Q: How can a nanobody grip a surface of helices and loops where oily side chains lie among charges of both signs?

A: It must cover the oily parts without burying unpaired charges. Here that surface belongs to the C-terminal treble-clef zinc-finger domain of an elongation factor G-binding protein from Micrococcales. All structures and outcomes discussed are computed, not measured.

Q: The target is: MQPLSEKTIRSAFVNASRSETKKLTLPENFATLDWENLEYLGWRDPKMPQRGYLVHSNAAGQTRALLLRSADGTRKRSSLAMCDMCRDVNIPCYVGVFSTRRAGQPGRDGDTLGTMICSNFECSTNVRIPPPKNAIYPDPMVVVAERIELLDERVNSFIGRV

The starting nanobody is: QVQLQESGGGLVQAGGSLKLSCTASGLIFSRYIFGWFRQIARKKREFVASIFRSGRITNYLDSVKGRFIISRDDAKNTLYLQMNSLKPEDTAVYYCAAVDYPNRNDDGDDDNYWGQGTQVTVSS

Predicted starting complex, target first:
Amino acid sequence: MQPLSEKTIRSAFVNASRSETKKLTLPENFATLDWENLEYLGWRDPKMPQRGYLVHSNAAGQTRALLLRSADGTRKRSSLAMCDMCRDVNIPCYVGVFSTRRAGQPGRDGDTLGTMICSNFECSTNVRIPPPKNAIYPDPMVVVAERIELLDERVNSFIGRV
Amino acid sequence: QVQLQESGGGLVQAGGSLKLSCTASGLIFSRYIFGWFRQIARKKREFVASIFRSGRITNYLDSVKGRFIISRDDAKNTLYLQMNSLKPEDTAVYYCAAVDYPNRNDDGDDDNYWGQGTQVTVSS
């Protein structure tokens, strides 16, 4: 995705108050992010580890961001399970359980959506790891390309349901 | 113990259709990537089609693309191969296969689970 400024990120939230976006701490590696190889930007707040953030830009250039709450608190590791975003990757993944308030009036009324996402938001890296040789995968790089497209679509779809 | 069982094979005339099924037991079906393979006597098994856990990523052998459709029904623990416009060269024993998920083993060996196979014979 295209590089985003701090201002763009703070203004992109669909489910967070102005106070919450002002308190947001950017990822420690923000200045060195490899934007070209990200389908979304995700991180835990360095100062508030129960808060997570997910930022996505679609093909039309629209940027939307979500405030997530971690159900596992401050733990770095959660159970091995299938991530709802990068689902078809052929690697072990520790997932976190996150909830997000819905956008608009439903969210102000307390409505939430739950999801399981890689606990360190490493989905964009995971989809780029070629699967090992296997007769089911005649060309591993075709599988990688398809995984990248599906990751982008799933993130976009999830934000759209908020 | 993982078991894969194919069905739906048989004799069909060229231009006809068959639908193969593969029922899986002893695994959590939704965690597996599945494929179909075929084997002509004294030749190596040939990849035919694969389908990933989401059901949205599929791959096909070029010679069957547009004629064969792989699908999965996770509620029924069943993998399908719809074979249309069948040709005599499609005559083979067809096998279903499953790959563990997640899998990062890169030793190059094929650790797939395999069914026993079902014969498909396409007459001219």

Numbering is sequential along each chain. What do the binder mutations Ile33Arg in CDR1 and Arg53Asp in CDR2 do?

A: The starting design has no reliable docking position, so neither residue has known partners. The pair is predicted to be damaging. The mutant also fails to settle, leaving no contacts to explain why.

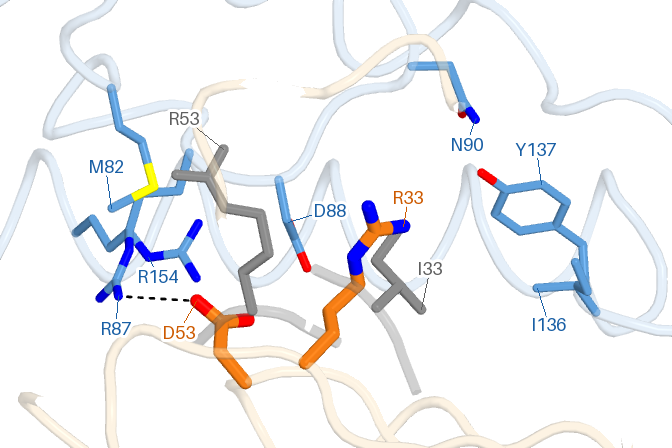
Ile33Arg and Arg53Asp near target Asp88, Ile136 and Tyr137, with old side chains gray, new ones orange and target residues blue. Each close-up shows one of several predicted models, with close polar atoms joined by dashes; the discussion ignores those that don't recur across predictions.

Q: What about Ile57Arg in CDR2?

A: Ile57 likewise has no assignable contacts. The mutation is predicted to be strongly advantageous and is kept. A defined complex appears, with Arg57 lying against target Ala145 and Glu146 and forming a salt bridge to Glu149. Its long, positive side chain probably anchors the binder on this acidic helix face.

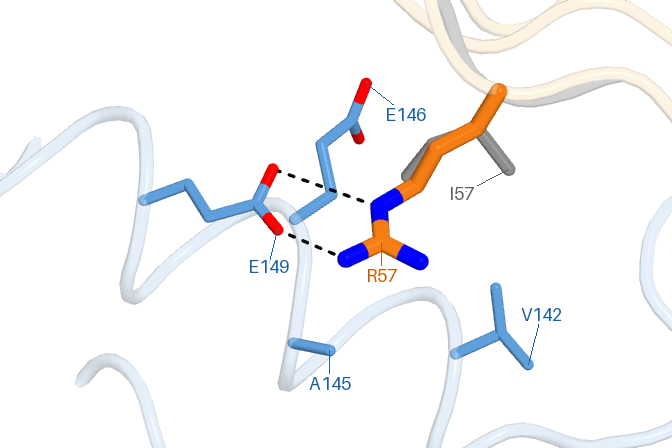
Ile57Arg by target Ala145, Glu146 and Glu149, with the old binder overlaid on the new pose.

Q: And Asp107Arg in CDR3?

A: Asp107 has no lasting hold on the target. Reversing its charge is predicted to be damaging. Arg107 finds no partner either, while binder Phe47 leaves target Ile136 and other contacts shift, suggesting an indirect effect.

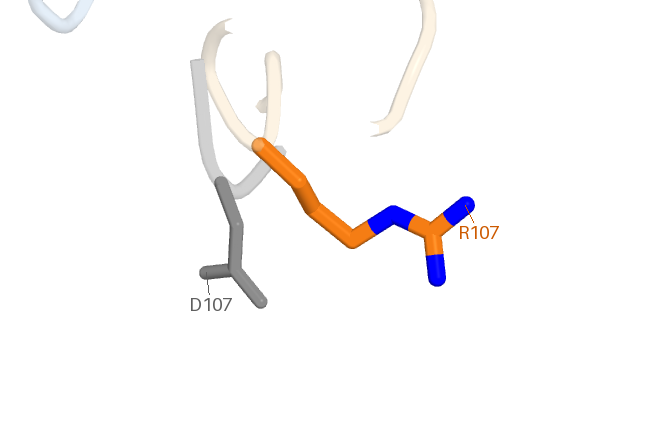
Asp107Arg, with the old binder overlaid on the new pose and no target residue close enough to draw.

Q: How do Tyr101Gln and Gly108Glu fare in CDR3?

A: Tyr101 rests against target Val89, Pro131, Val143 and Arg147, and Gly108's backbone hydrogen-bonds to Asn134. The pair is predicted to be tolerated, without improving on the best design so far. Gln101 keeps only Arg147 and Glu108 has no steady partner, but a new salt bridge from binder Arg56 to target Glu149 may compensate.

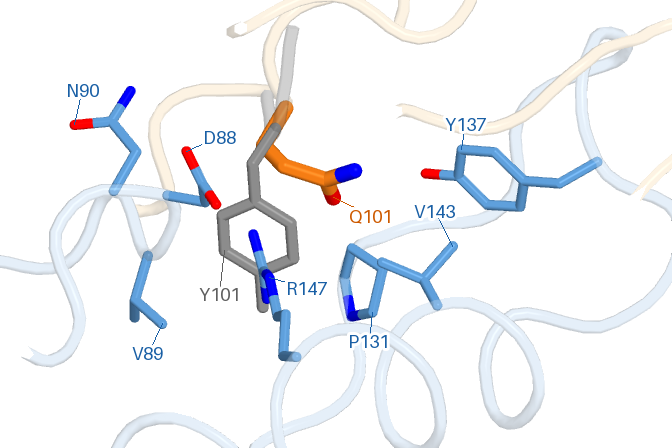
Tyr101Gln with target Val89, Pro131, Val143 and Arg147.

Q: What happens with Phe52Leu and Pro102Tyr?

A: Phe52 in CDR2 touches target Tyr137, Val142, Val143 and Glu146, while Pro102 in CDR3 has no regular partner. This mutant is predicted to be advantageous, and both mutations carry forward. Leu52 keeps all but Tyr137, and Tyr102 stays unengaged. Binder Ser54 now hydrogen-bonds to Glu146 as Arg53 lets go of it. The smaller leucine may let CDR2 sit better, though neither mutation is tested alone.

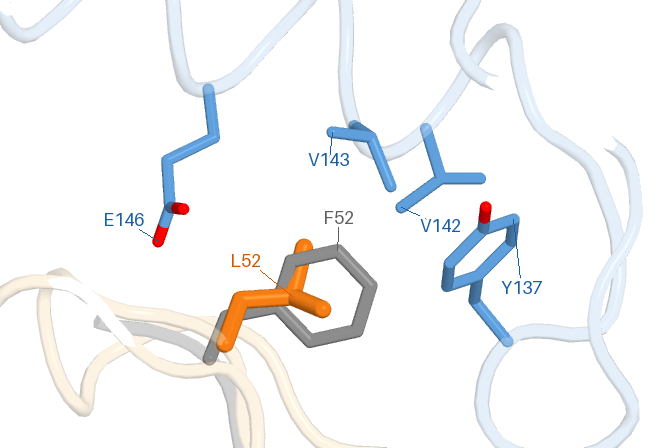
Phe52Leu with target Tyr137, Val142, Val143 and Glu146.

Q: What of Asp106Asn with Asn112Ile, both in CDR3?

A: Asp106 makes no consistent contact, and Asn112 hydrogen-bonds to target Asn134. Together the mutations are predicted to be damaging. Asn106 remains free, and Ile112 lies against Asn134, Ala135 and Ile136 but cannot make the side-chain hydrogen bond. That loss may matter, as may binder Asn59 leaving target Pro138.

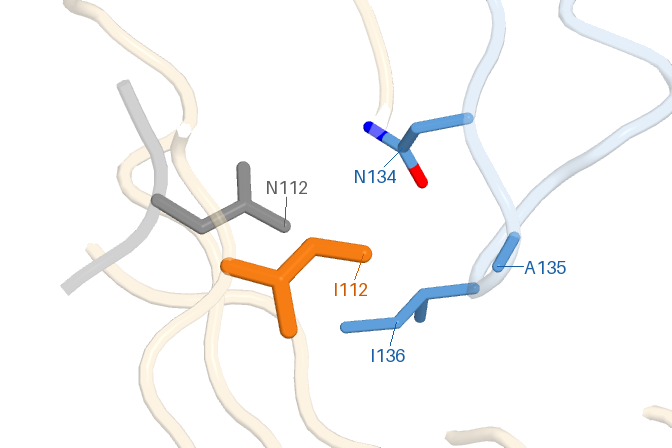
Asn112Ile with target Asn134, Ala135 and Ile136.

Q: Suppose Ile33Phe, Ser50Arg and Arg104Gln come together?

A: Ile33 contacts target Tyr137 and Val143. Ser50 sits against Ile136 and hydrogen-bonds to its backbone, and Arg104 grazes Asn90. The combination is predicted to be severely damaging, and no dependable complex remains. Larger side chains at 33 and 50 could crowd the target's Ile136 loop, but the blame cannot be apportioned.

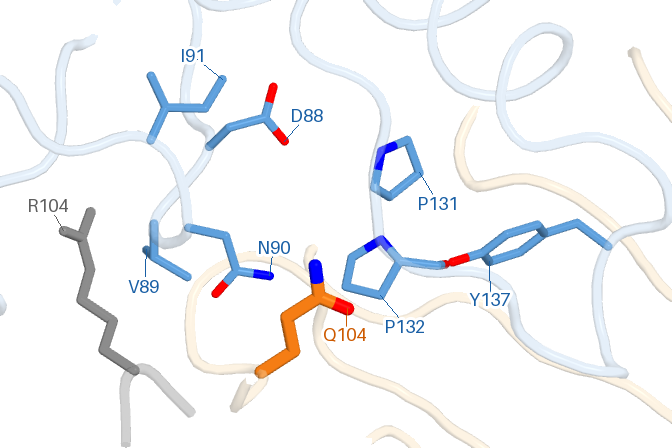
Arg104Gln near target Asp88 and Asn90, with the mutant overlaid on the earlier pose.

Q: And Arg56Tyr, Val99Pro and Asn112Asp?

A: Arg56 forms a salt bridge with target Glu153, Val99 presses on Ile136, and Asn112 bonds to Asn134. This set is predicted to be severely damaging too, with no convincing docking. Tyrosine cannot keep the salt bridge, proline may distort the base of CDR3, and aspartate's side chain cannot donate a hydrogen bond. Any could contribute.

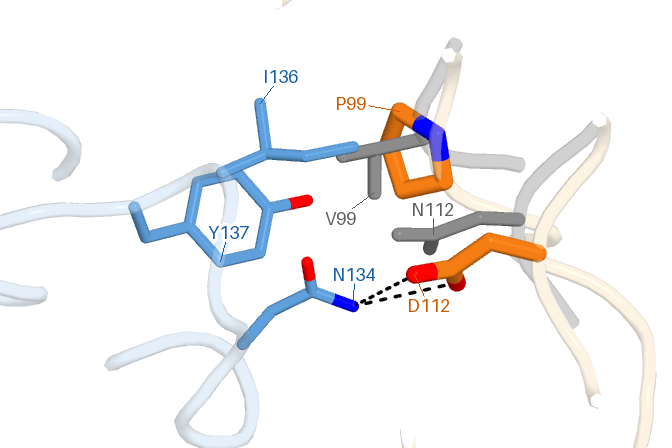
Val99Pro and Asn112Asp with target Asn134, Ile136 and Tyr137.

Q: What about Arg53Pro, Tyr101Phe and Asp106Asn?

A: Arg53 pairs with target Asp88 and bonds to Glu146 through its backbone, but lies near the like-charged Arg147. Tyr101 has a backbone hydrogen bond to Asn90, and Asp106 is unengaged. The trio is predicted to be advantageous and becomes the best design so far.

Pro53 rests on Glu146 and Asn106 on Pro132. Phe101 lies across Val143, Glu146, Arg147 and Leu150, with a backbone bond to Arg147. Binder Arg57 adds a salt bridge to Glu146, and Tyr102 reaches target Arg87 and Arg154. Less repulsion and fuller coverage of the helix plausibly help, though no single mutation can take the credit.

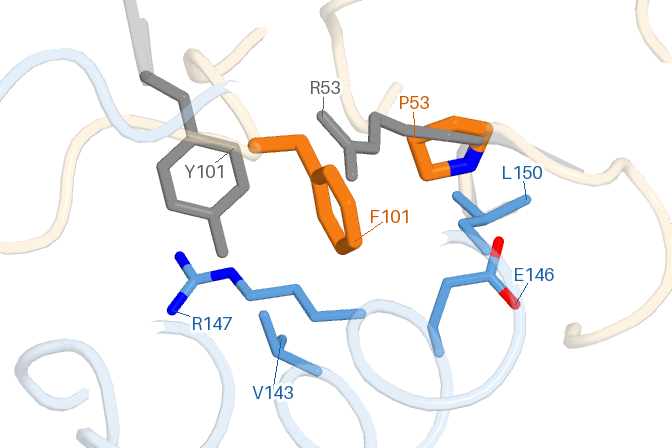
Tyr101Phe and Arg53Pro with target Val143, Glu146, Arg147 and Leu150, the old binder overlaid on the new pose.

Q: How does Asp107Arg behave in this background?

A: Asp107 still has no steady partner. This time the mutation is predicted to be tolerated, and is not kept. Arg107 gains nothing, and binder Asn103 and Arg104 lose contacts with target Asn90 and Ile129. Its effect seems to depend on the surrounding design.

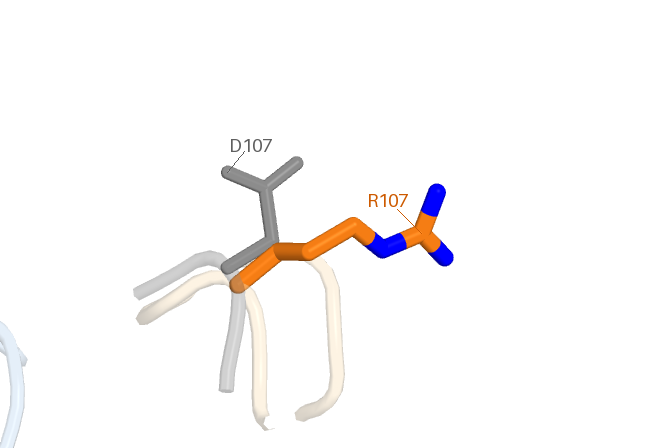
Asp107Arg, with no target residue near enough to draw.

Q: And Arg31Asn in CDR1?

A: Arg31 only brushes target Met82, Arg87 and Val89. The prediction is neutral, so the design stays unchanged. Asn31 just skims Arg87, which suggests a peripheral position.

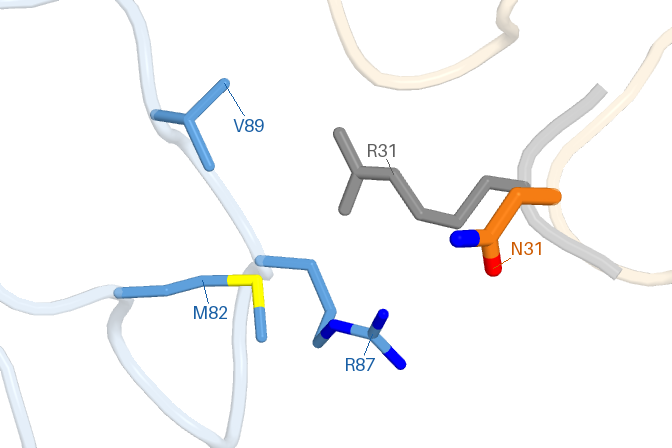
Arg31Asn with target Met82, Arg87 and Val89.

Q: What does Asp107Leu do?

A: Starting from the same unengaged aspartate, it is predicted to be tolerated, with no gain. Leu107's backbone bonds to target Asn134 while binder Asn106 leaves Pro132, perhaps an even trade.

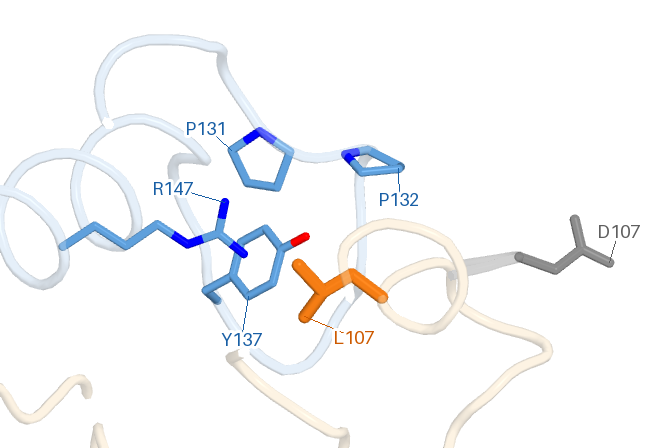
Asp107Leu near target Pro131, Pro132 and Tyr137, with the old binder overlaid on the new pose.

Q: What if Arg31Asn is paired with Asp110Glu?

A: Arg31 has its same faint contacts, and Asp110 in CDR3 has none that persist. The pair is predicted to be tolerated and is not adopted. Asn31 now hydrogen-bonds to target Arg87, and Glu110 stays free. A bond at the rim probably adds little because water competes for it.

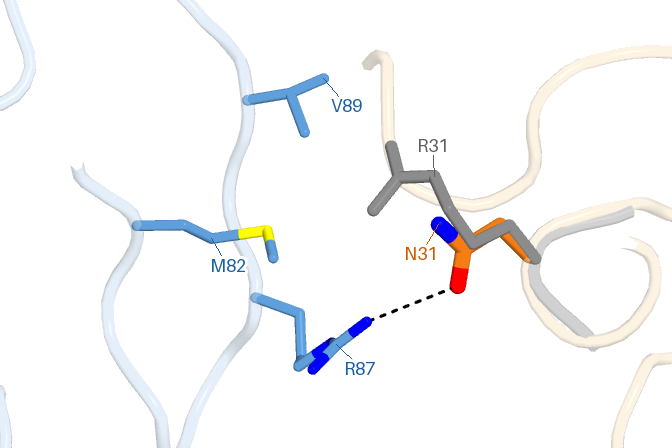
Arg31Asn beside target Met82, Arg87 and Val89.

Q: How about Leu52Lys, Arg56Phe and Ala97Ser?

A: Leu52 touches target Val142 and Glu146, Arg56 bridges Glu149 and Glu153, and Ala97 grazes Ile136. These mutations are predicted to be heavily damaging. Lys52 gains a salt bridge to Glu146 but loses Val142, and binder Pro53 and Ser54 both release Glu146. Phe56 leans on Glu146 and Leu150, giving up both salt bridges, while Ser97 changes little. One new charge pair apparently cannot replace that network.

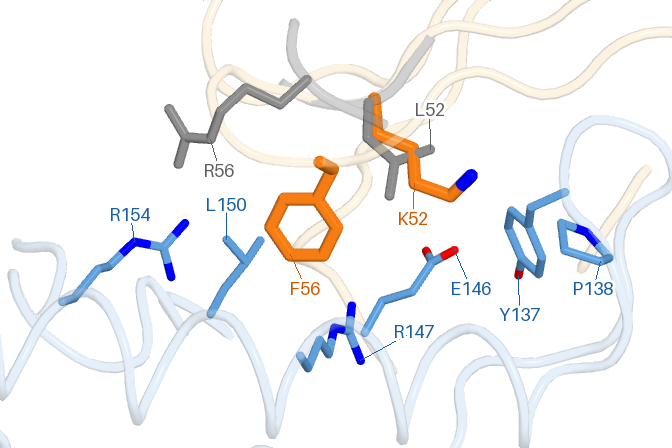
Leu52Lys and Arg56Phe near target Glu146 and Leu150, with the old binder overlaid on the new pose.

Q: And Gly35Tyr with Leu52Ala?

A: Gly35 lightly touches target Ile136, and Leu52 covers Val142 and Glu146. The mutant is predicted to be severely damaging and has no reliable placement. Tyrosine may fill space that Ile136 needs, alanine may leave a gap over Val142, or both.

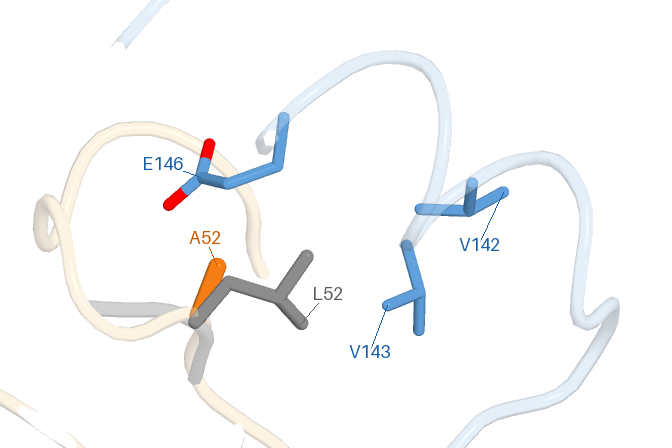
Leu52Ala with target Val142, Val143 and Glu146, the mutant overlaid on the earlier pose.

Q: What comes of Phe101Val, Gly108Ser and Asp109Asn?

A: Phe101 spans the target helix from Val143 to Leu150. Gly108's backbone bonds to Asn134, and Asp109 touches Asn134 and bonds to Ala135's backbone. The set is predicted to be tolerated, and is not kept. Val101 retains only the backbone bond to Arg147, Ser108 skims Lys133, and Asn109 disengages. New packing of binder Ile33 on Val143 and Tyr102 on Arg147 may offset these losses.

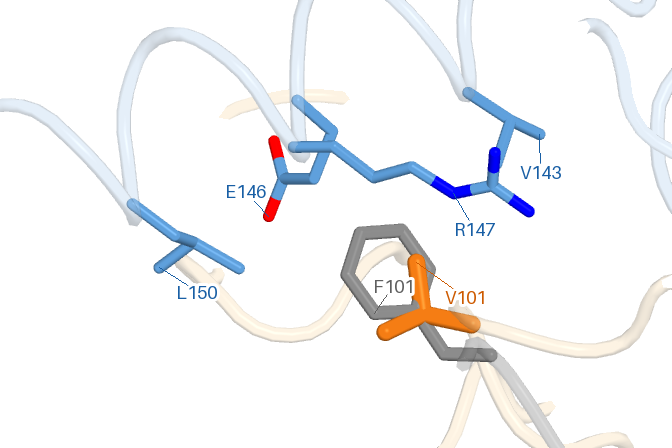
Phe101Val with target Val143, Glu146, Arg147 and Leu150.

Q: Which design is best overall?

A: The one carrying Phe52Leu, Arg53Pro, Ile57Arg, Tyr101Phe, Pro102Tyr and Asp106Asn. It is predicted to be far better than the start, with a confidently modelled interface.

Its sequence is: QVQLQESGGGLVQAGGSLKLSCTASGLIFSRYIFGWFRQIARKKREFVASILPSGRRTNYLDSVKGRFIISRDDAKNTLYLQMNSLKPEDTAVYYCAAVDFYNRNNDGDDDNYWGQGTQVTVSS

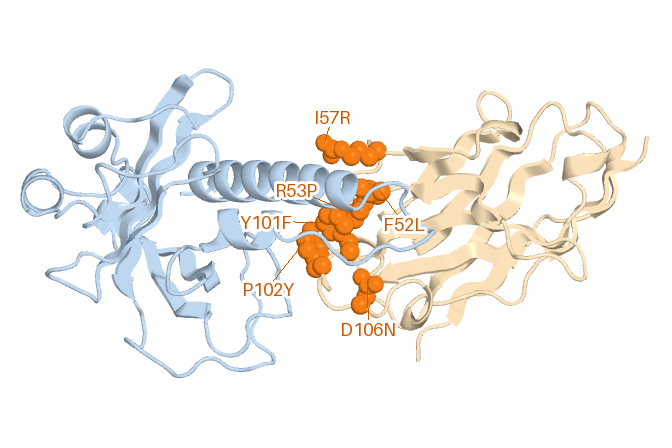
The final complex, target pale blue and binder pale orange, with side chains that differ from the start as orange spheres.

Q: What does this target want from a binder?

A: The predictions favor positive side chains facing its acidic helix: binder Arg57, the only gain traced to a single mutation, and Arg56 together engage target Glu146, Glu149 and Glu153. Beside them, a medium hydrophobic residue at 52 covers Val142, and Ser54 bonds to Glu146. Target Ile136 is enclosed by binder Ile33, Phe37, Phe47, Ser50 and Val99. Polar CDR3 residues hold the loops, with Arg104 at target Asp88 and Asn112 at Asn134. Phe101 covers the helix but appears replaceable, and positions 31, 107 and 110 offer little gain.

The predictions disfavor crowding Ile136, putting a charged or tiny residue at 52, and losing Arg56 or Asn112, although each of these warnings rests on mutants with several changes.